Researcher: The surface this nanobody covers is a mostly helical patch near the C-terminus of a peroxiredoxin family protein from Kaistella carnis.

The target is: MSCKIILKNAAISALIFGSSWCSACPEELLQISGLYSKWKEQGVEVVFVSLDTDAEVFKKFVDRFPFISISDYKKWESPAVKNYHIFETPTIFLLDKNRKIILRPNDAKQLDSWIDFYLIKGNQ

The starting binder is: DVQLQASGGGSVQAGGSLRLSCVASQNIPLDGVVGWYRQVPGSQRERVALILDDRTAYAGSVEGRFTISRDNAKNSIYLQMNNLKPEDSAVYYCRAKFGNIYWGQGTQVTVSS

Backbone model:
Amino acid sequence: MSCKIILKNAAISALIFGSSWCSACPEELLQISGLYSKWKEQGVEVVFVSLDTDAEVFKKFVDRFPFISISDYKKWESPAVKNYHIFETPTIFLLDKNRKIILRPNDAKQLDSWIDFYLIKGNQ
Amino acid sequence: DVQLQASGGGSVQAGGSLRLSCVASQNIPLDGVVGWYRQVPGSQRERVALILDDRTAYAGSVEGRFTISRDNAKNSIYLQMNNLKPEDSAVYYCRAKFGNIYWGQGTQVTVSS
Repeated sequence: MSCKIILKNAAISALIFGSSWCSACPEELLQISGLYSKWKEQGVEVVFVSLDTDAEVFKKFVDRFPFISISDYKKWESPAVKNYHIFETPTIFLLDKNRKIILRPNDAKQLDSWIDFYLIKGNQ
Repeated sequence: DVQLQASGGGSVQAGGSLRLSCVASQNIPLDGVVGWYRQVPGSQRERVALILDDRTAYAGSVEGRFTISRDNAKNSIYLQMNNLKPEDSAVYYCRAKFGNIYWGQGTQVTVSS
């Protein structure tokens, strides 16, 4: 299932790249989890793209997150990782309804601020 | 802990103008969202005008009539409201969001026809 299919109905979306082996990723994803129900009610969708290579490790890691999580188990060789030019994790993008990158928030707090800002336009 | 003090509300005839001010007790980072919301009784607070970094955005109902601005040296944000309409009548709140959310006390704007 591609990110395009998952995000096609969202006015704005968050795309997060990370992994279970990324030391900063668990805390960041937990903060996003705490904000997700609010965002989803406001029409925002979240997709986590994992660089994990082991399916059981991946499933165990993402089981606690409420947002859609996907992996092709190819780590840095993943087409999504290459297409978005991912060189570090976590990496967060805020996308418009046409899936164009609006900006790259530094963390969950900045992501939340930019979502809040862009929702004024998404309600038009 | 940030405190916001809003002022400048009042009563005005339709077509008139008001300028709202909001002073923060300390500096608000540029990567925080600052702006104005409004609420009529029985409704949710709605976004009116926002600043994040160097970008501004407006609700469609006020675009072209309202102007938000920020003076970082004075820890202040402003809302210039021109060509006011009766449907702009509401309690206006300033808000700052940077990690936590901070609300000012409301200031009433009443526009009579």

Modeller: All structures and binding outcomes here are computed, not measured. Numbering is sequential along each chain, not by an antibody scheme. Lys38 and the residues we mention above 100 are the target's; the rest are the binder's. Each variant comes from the parent, the best design so far, which only an improvement replaces.

Researcher: With D53P and R95Y, would binding suffer?

Modeller: Yes, it is predicted to. The parent's Arg95 forms a salt bridge with target Asp116, while Asp53 has no steady contact. The variant cannot be placed reliably. Neutral tyrosine cannot keep that charge pair, though proline may also distort CDR2.

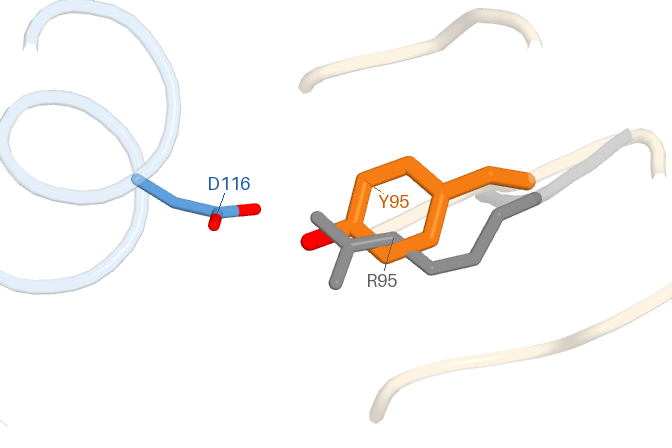
R95Y on the parent's pose near target Asp116, with the old side chain gray, the new orange and target residues blue. Each close-up shows one of several predicted models, with close polar atoms joined by dashes; only those that persist from model to model count as bonds in the text.

Researcher: Would L52K and D53E leave it binding any differently?

Modeller: Yes, far more strongly by prediction, and this becomes the parent. Lys52 keeps leucine's packing against target Trp114 and Phe117, and also touches and hydrogen-bonds to Ser113. Glu53 now reaches Trp114, and binder Asp31 gains a backbone hydrogen bond to Ser113. Long side chains with polar tips plausibly suit aromatic rings beside a hydroxyl, though neither substitution is isolated.

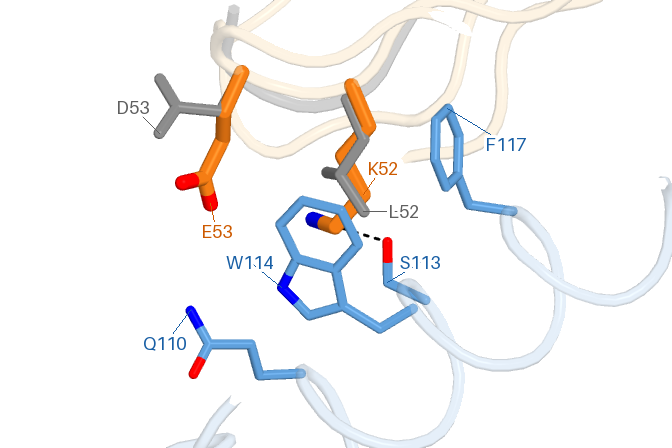
L52K and D53E with target Gln110, Ser113, Trp114 and Phe117.

Researcher: Would L30D, K52L and E53G be a step backward?

Modeller: Yes, predicted binding worsens. Leu52 still meets both aromatic rings, but the bonds from positions 52 and 31 to target Ser113 vanish, and Gly53 loses Trp114. Position 30 has no steady contact either way, so undoing the previous gains probably explains it.

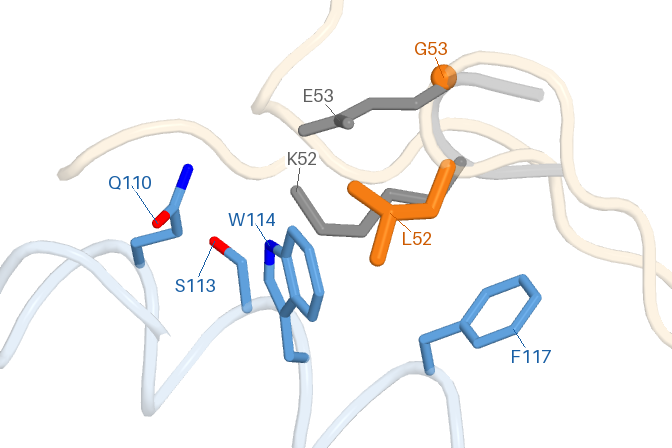
K52L and E53G with target Ser113, Trp114 and Phe117.

Researcher: If A57P, Y58Q and K97R were made, would binding suffer?

Modeller: Yes, severely in the prediction, with no dependable placement. In the parent, Ala57 rests on target Phe117, Tyr58 grazes Ile120 and Gln124, and Lys97 pairs with Asp112. Arginine preserves the charge and proline may strain the backbone, but the effects cannot be separated.

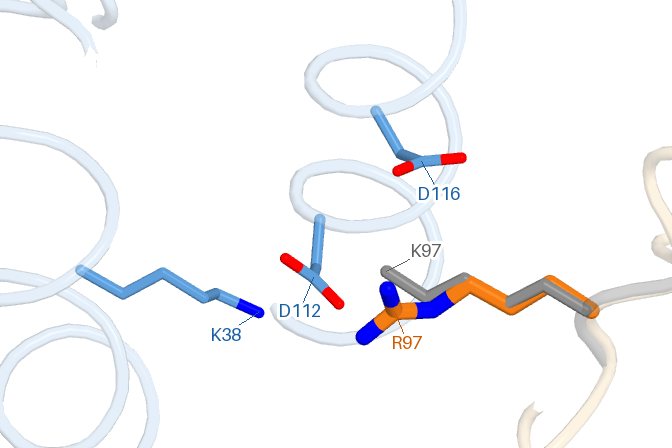
K97R on the parent's pose with target Lys38, Asp112 and Asp116.

Researcher: Would Y58F and R95A change binding?

Modeller: Yes, it is predicted to be far weaker, and the binding position is uncertain. Phenylalanine removes a hydroxyl from a lightly touching residue, while alanine removes the charge facing target Asp116, which seems the likelier cost.

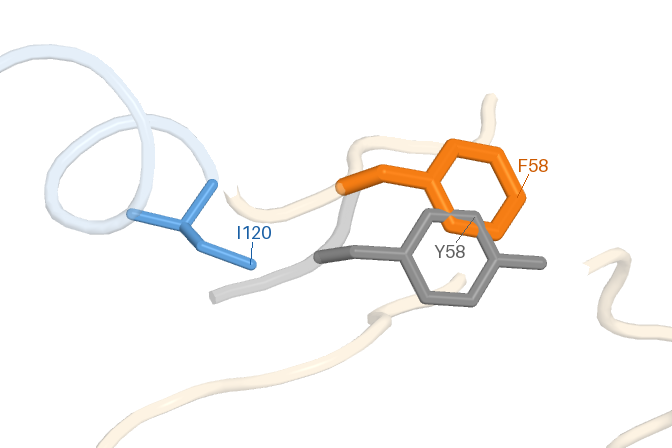
Y58F beside target Ile120.

Researcher: Would L50Q and K97F set the binder back?

Modeller: No, they are a predicted step forward, and both carry on. Gln50 keeps target Phe117 but loses Ile120. Phe97 lies against Asp112 and Asp116, giving up lysine's salt bridge but also its like charge near target Lys38. Relief of that repulsion may help, though the contacts do not clearly explain the gain.

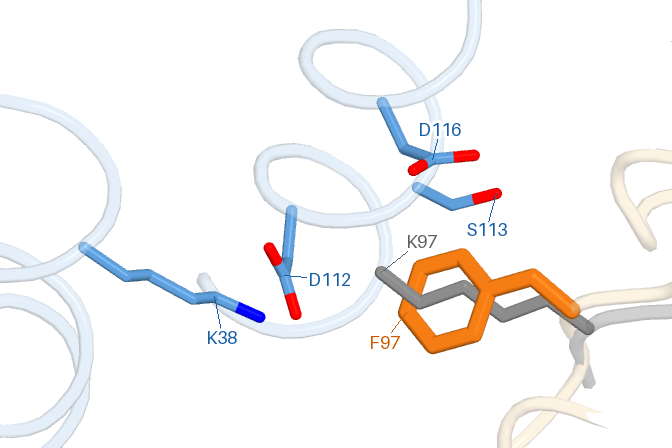
K97F with target Lys38, Asp112, Ser113 and Asp116.

Researcher: Would binding suffer with V33F and Y58R?

Modeller: Yes, a large loss is predicted, with no trustworthy pose. The parent's Val33 sits against target Phe117, where a bulky ring may not fit. Arg58 also brings charge to a position that skims hydrophobic Ile120.

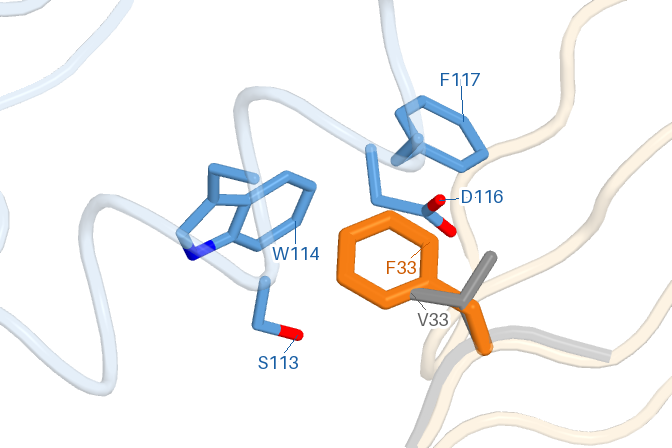
V33F on the parent's pose with target Ser113, Trp114, Asp116 and Phe117.

Researcher: Would I28L, Q50L and F97R make it bind differently?

Modeller: Yes, more strongly as modelled, making this the parent. Leu50 regains target Ile120. Arg97 keeps the packing against Asp116 and adds a salt bridge to Asp112 and a hydrogen bond to Ser113. Its broad, charged tip can serve several partners, perhaps offsetting nearby Lys38 and the loss of Asp31's bond to Ser113. Position 28 makes no steady contact before or after.

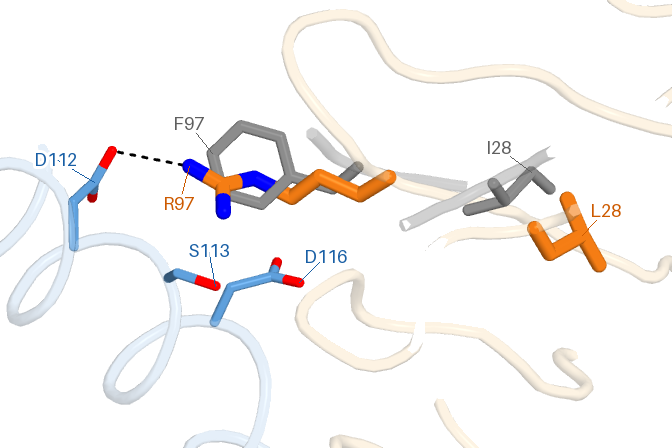
F97R and I28L with target Asp112, Ser113 and Asp116.

Researcher: Would D31S, V33T and K52N be a step backward?

Modeller: Yes, predicted binding worsens greatly. Ser31 loses a faint touch on target Ser113, and the shorter Asn52 keeps its hydrogen bond there but no longer packs against that serine. Yet Thr33 adds hydrogen bonds to Ser113, so the contacts explain the size of the drop poorly.

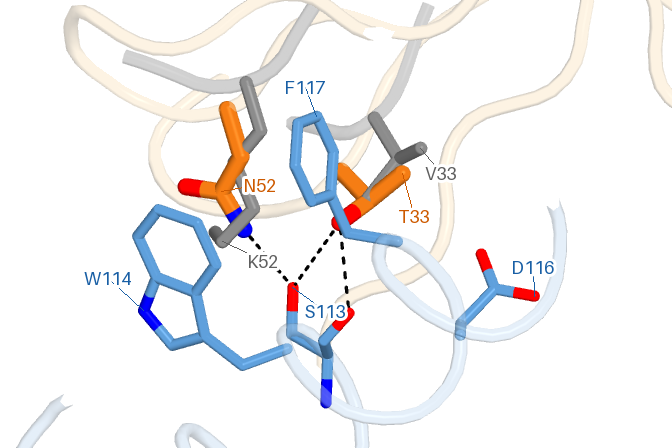
K52N and V33T with target Ser113, Trp114, Asp116 and Phe117.

Researcher: If L50Y, T56M and R97H were made, would binding suffer?

Modeller: Yes, heavily, by prediction. Positions 50 and 56 keep their contacts. His97 hydrogen-bonds to target Asp116 but loses Asp112 and Ser113, while the binder's framework Arg47 loses its salt bridge and hydrogen bond to Asp116. A weakened polar network is the likely cause.

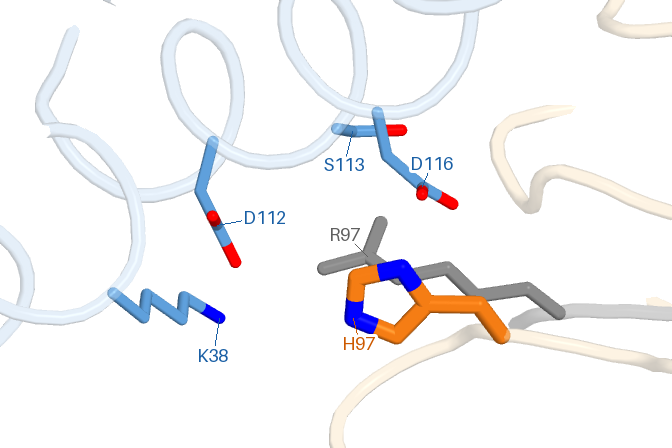
R97H with target Lys38, Asp112, Ser113 and Asp116.

Researcher: Would D31H, K52Y and E53Y alter binding?

Modeller: Yes, it is computed to be far weaker, and no reliable pose emerges. Three rings may crowd the area around target Ser113 and Trp114, where flexible Lys52 and Glu53 fit in the parent.

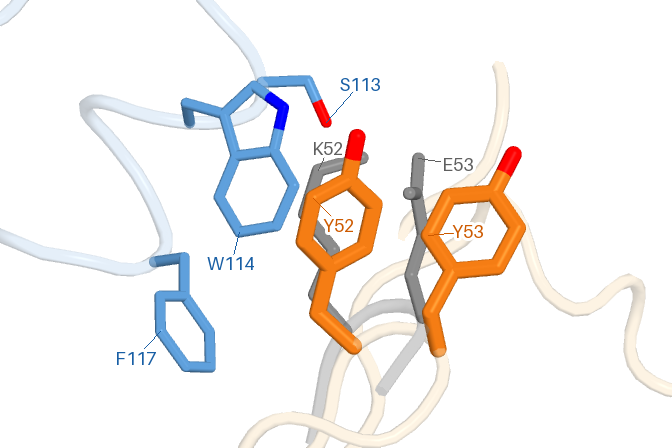
K52Y and E53Y on the parent's pose with target Ser113, Trp114 and Phe117.

Researcher: Would D31N and I51V be a setback?

Modeller: No, the prediction is more like standing still, so the parent stays. Both are conservative substitutions at positions that only brush target Ser113 and Phe117, respectively, before and after.

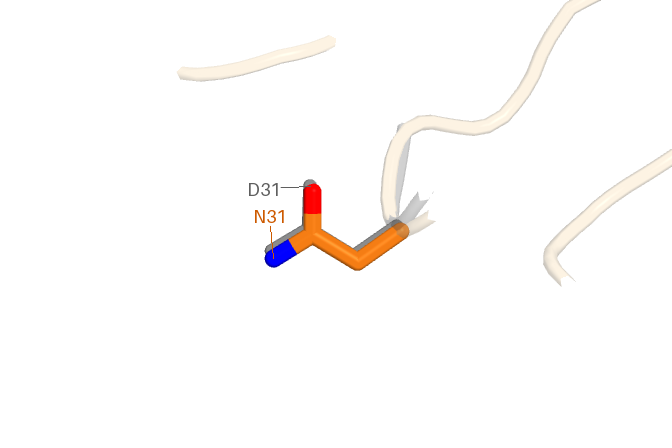
D31N, with no target residue close enough to draw.

Researcher: With R55V and R95W, would binding suffer?

Modeller: Yes, predicted binding falls sharply. Val55 keeps target Trp114 and Phe117 but loses arginine's contact with Leu103 and hydrogen bonds to Tyr118 and the Ile102 backbone. Trp95 trades the Asp116 salt bridge for packing against Ile120. The binder shifts, and Arg47 loses Leu119, Ile120 and its bond to Asp116's backbone. Hydrophobic contact seems a poor replacement for these polar links.

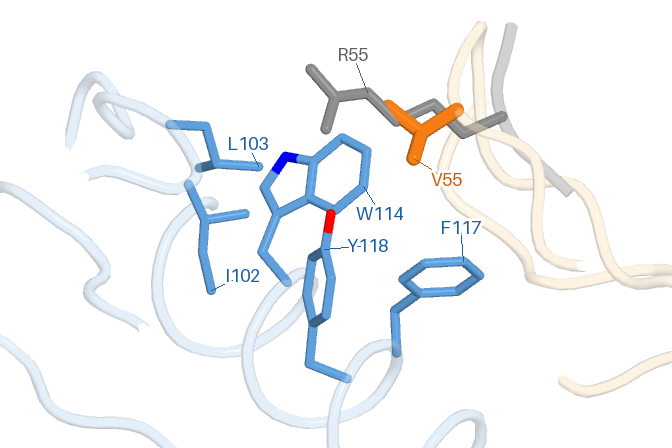
R55V with target Ile102, Leu103, Trp114, Phe117 and Tyr118.

Researcher: Would L50R, R55Q and R95N leave it binding differently?

Modeller: Yes, far more weakly as modelled, with no settled placement. Arg50 puts charge where leucine meets target Phe117 and Ile120, while shorter, neutral residues replace the arginines reaching Tyr118 and Asp116. Any of these could hurt.

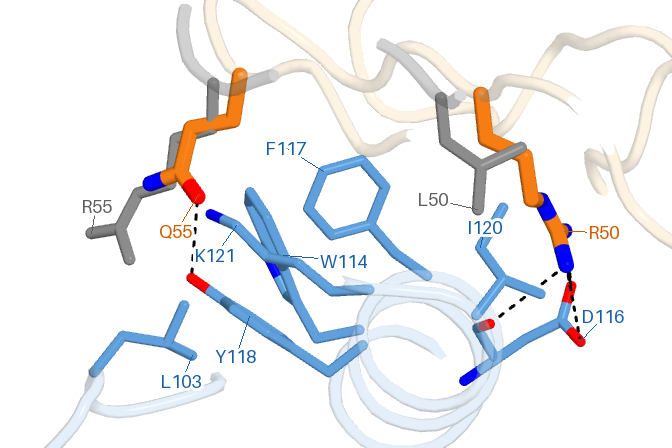
R55Q and L50R with target Trp114, Phe117, Tyr118 and Ile120.

Researcher: Would I51L and R97N be a step backward?

Modeller: Yes, predicted binding worsens. Position 51 still only grazes target Phe117. Asn97 hydrogen-bonds to Asp116 but loses Asp112 and Ser113. Binder Asp31 regains its Ser113 bond and Val33 meets Asp116, apparently without making up the difference.

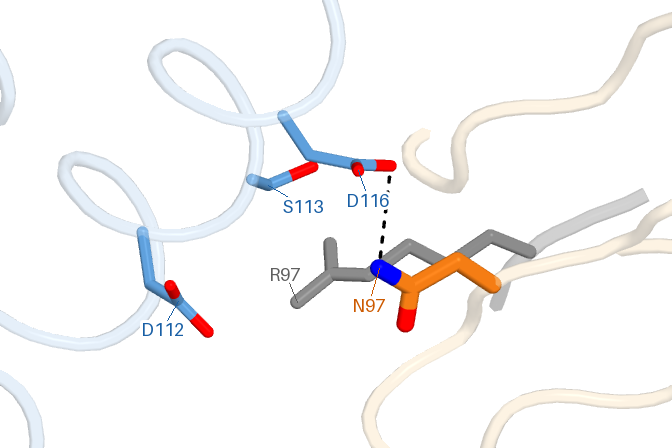
R97N with target Asp112, Ser113 and Asp116.

Researcher: Would binding suffer with K52I and R97K?

Modeller: Yes, a large decline is expected. Ile52 retains the packing and Lys97 the Asp112 salt bridge, but neither hydrogen-bonds to target Ser113. Position 97 also loses Asp116, and Val33 loses Phe117. Keeping bulk at one position and charge at the other appears insufficient.

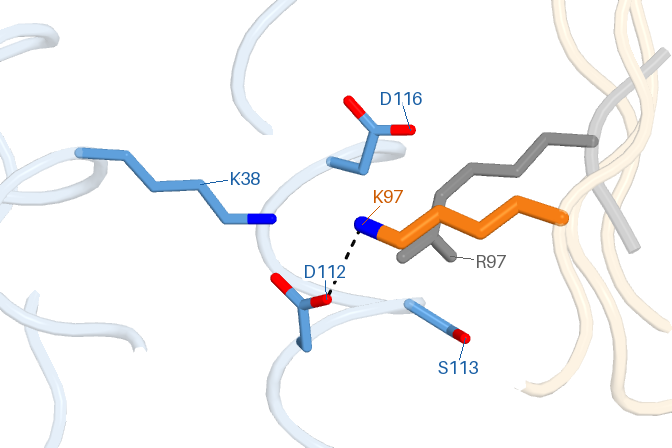
R97K with target Lys38, Asp112, Ser113 and Asp116.

Researcher: Would D31R and Y58F make any difference?

Modeller: Yes, predicted binding is far weaker. Arg31 loses the light touch on target Ser113, and Phe58 lacks the hydrogen bond to Gln124. That bond uses Tyr58's backbone, so the missing hydroxyl does not directly explain the drop.

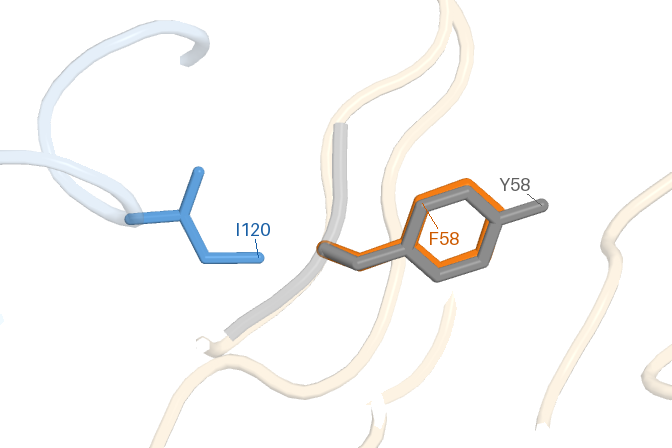
Y58F near target Ile120.

Researcher: Would Y58F and R97S set the binder back?

Modeller: Yes, a long way, by prediction. Little Ser97 makes no steady contact, probably lacking the reach to target Asp112, Ser113 and Asp116. Phe58 loses the Gln124 bond, and Arg47 its bond to Asp116's backbone.

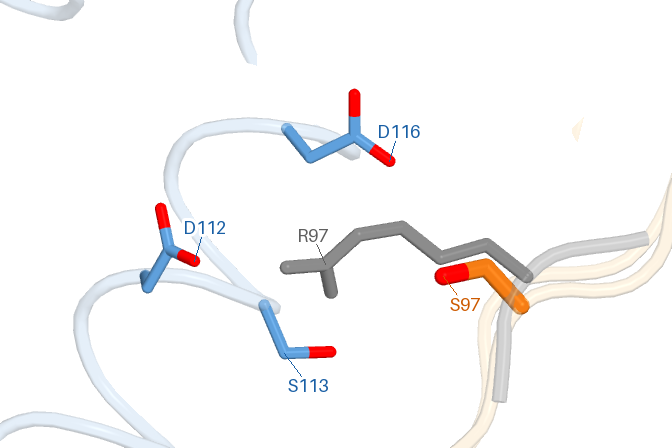
R97S with target Asp112, Ser113 and Asp116.

Researcher: If K52Y and R97T were made, would binding suffer?

Modeller: Yes, greatly in the prediction, and the variant cannot be positioned with confidence. Both replaced residues hydrogen-bond to target Ser113 in the parent. Rigid tyrosine and short threonine may not reproduce that geometry, and threonine cannot form the Asp112 salt bridge.

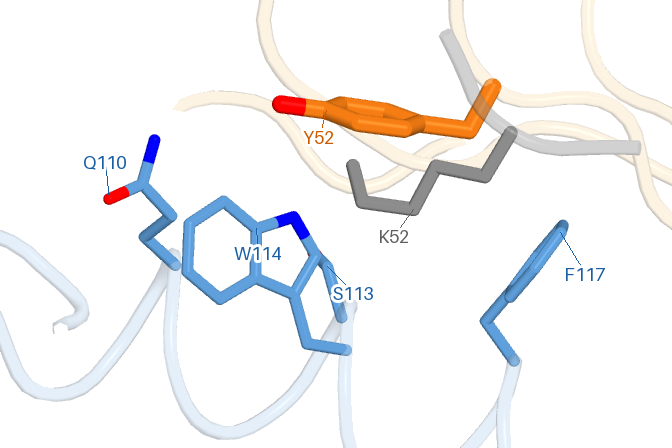
K52Y on the parent's pose with target Gln110, Ser113, Trp114 and Phe117.

Researcher: Which design is best overall?

Modeller: The one carrying I28L, L52K, D53E and K97R, which has a confidently modelled interface and is predicted to bind far better than the start.

Its sequence is: DVQLQASGGGSVQAGGSLRLSCVASQNLPLDGVVGWYRQVPGSQRERVALIKEDRTAYAGSVEGRFTISRDNAKNSIYLQMNNLKPEDSAVYYCRARFGNIYWGQGTQVTVSS

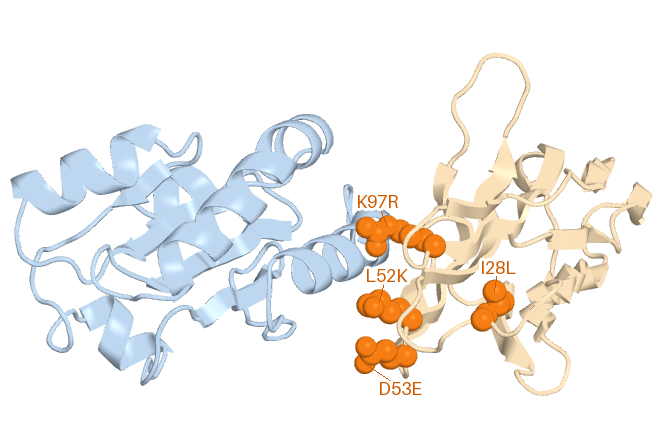
The final complex, with the target pale blue, the binder pale orange and side chains that differ from the start as orange spheres.

Researcher: What does this target want from a binder?

Modeller: The predictions favor modest hydrophobic side chains, Val33, Leu50 and Ala57, around target Phe117, with Leu50 also covering Ile120. Around target Trp114 they favor long side chains with polar ends: Glu53, Lys52 reaching Ser113, and Arg55 reaching Tyr118 and the Ile102 backbone. The target's acids suit arginines, with Arg47 and Arg95 at Asp116 and Arg97 spanning Asp112 and Ser113.

Because the substitutions come in groups, individual preferences remain inferences. With that caution, the predictions favor keeping Arg55, Tyr58 and Arg95, and avoiding aromatic rings at 33 and 52, shorter side chains at 52, and small polar ones at 97.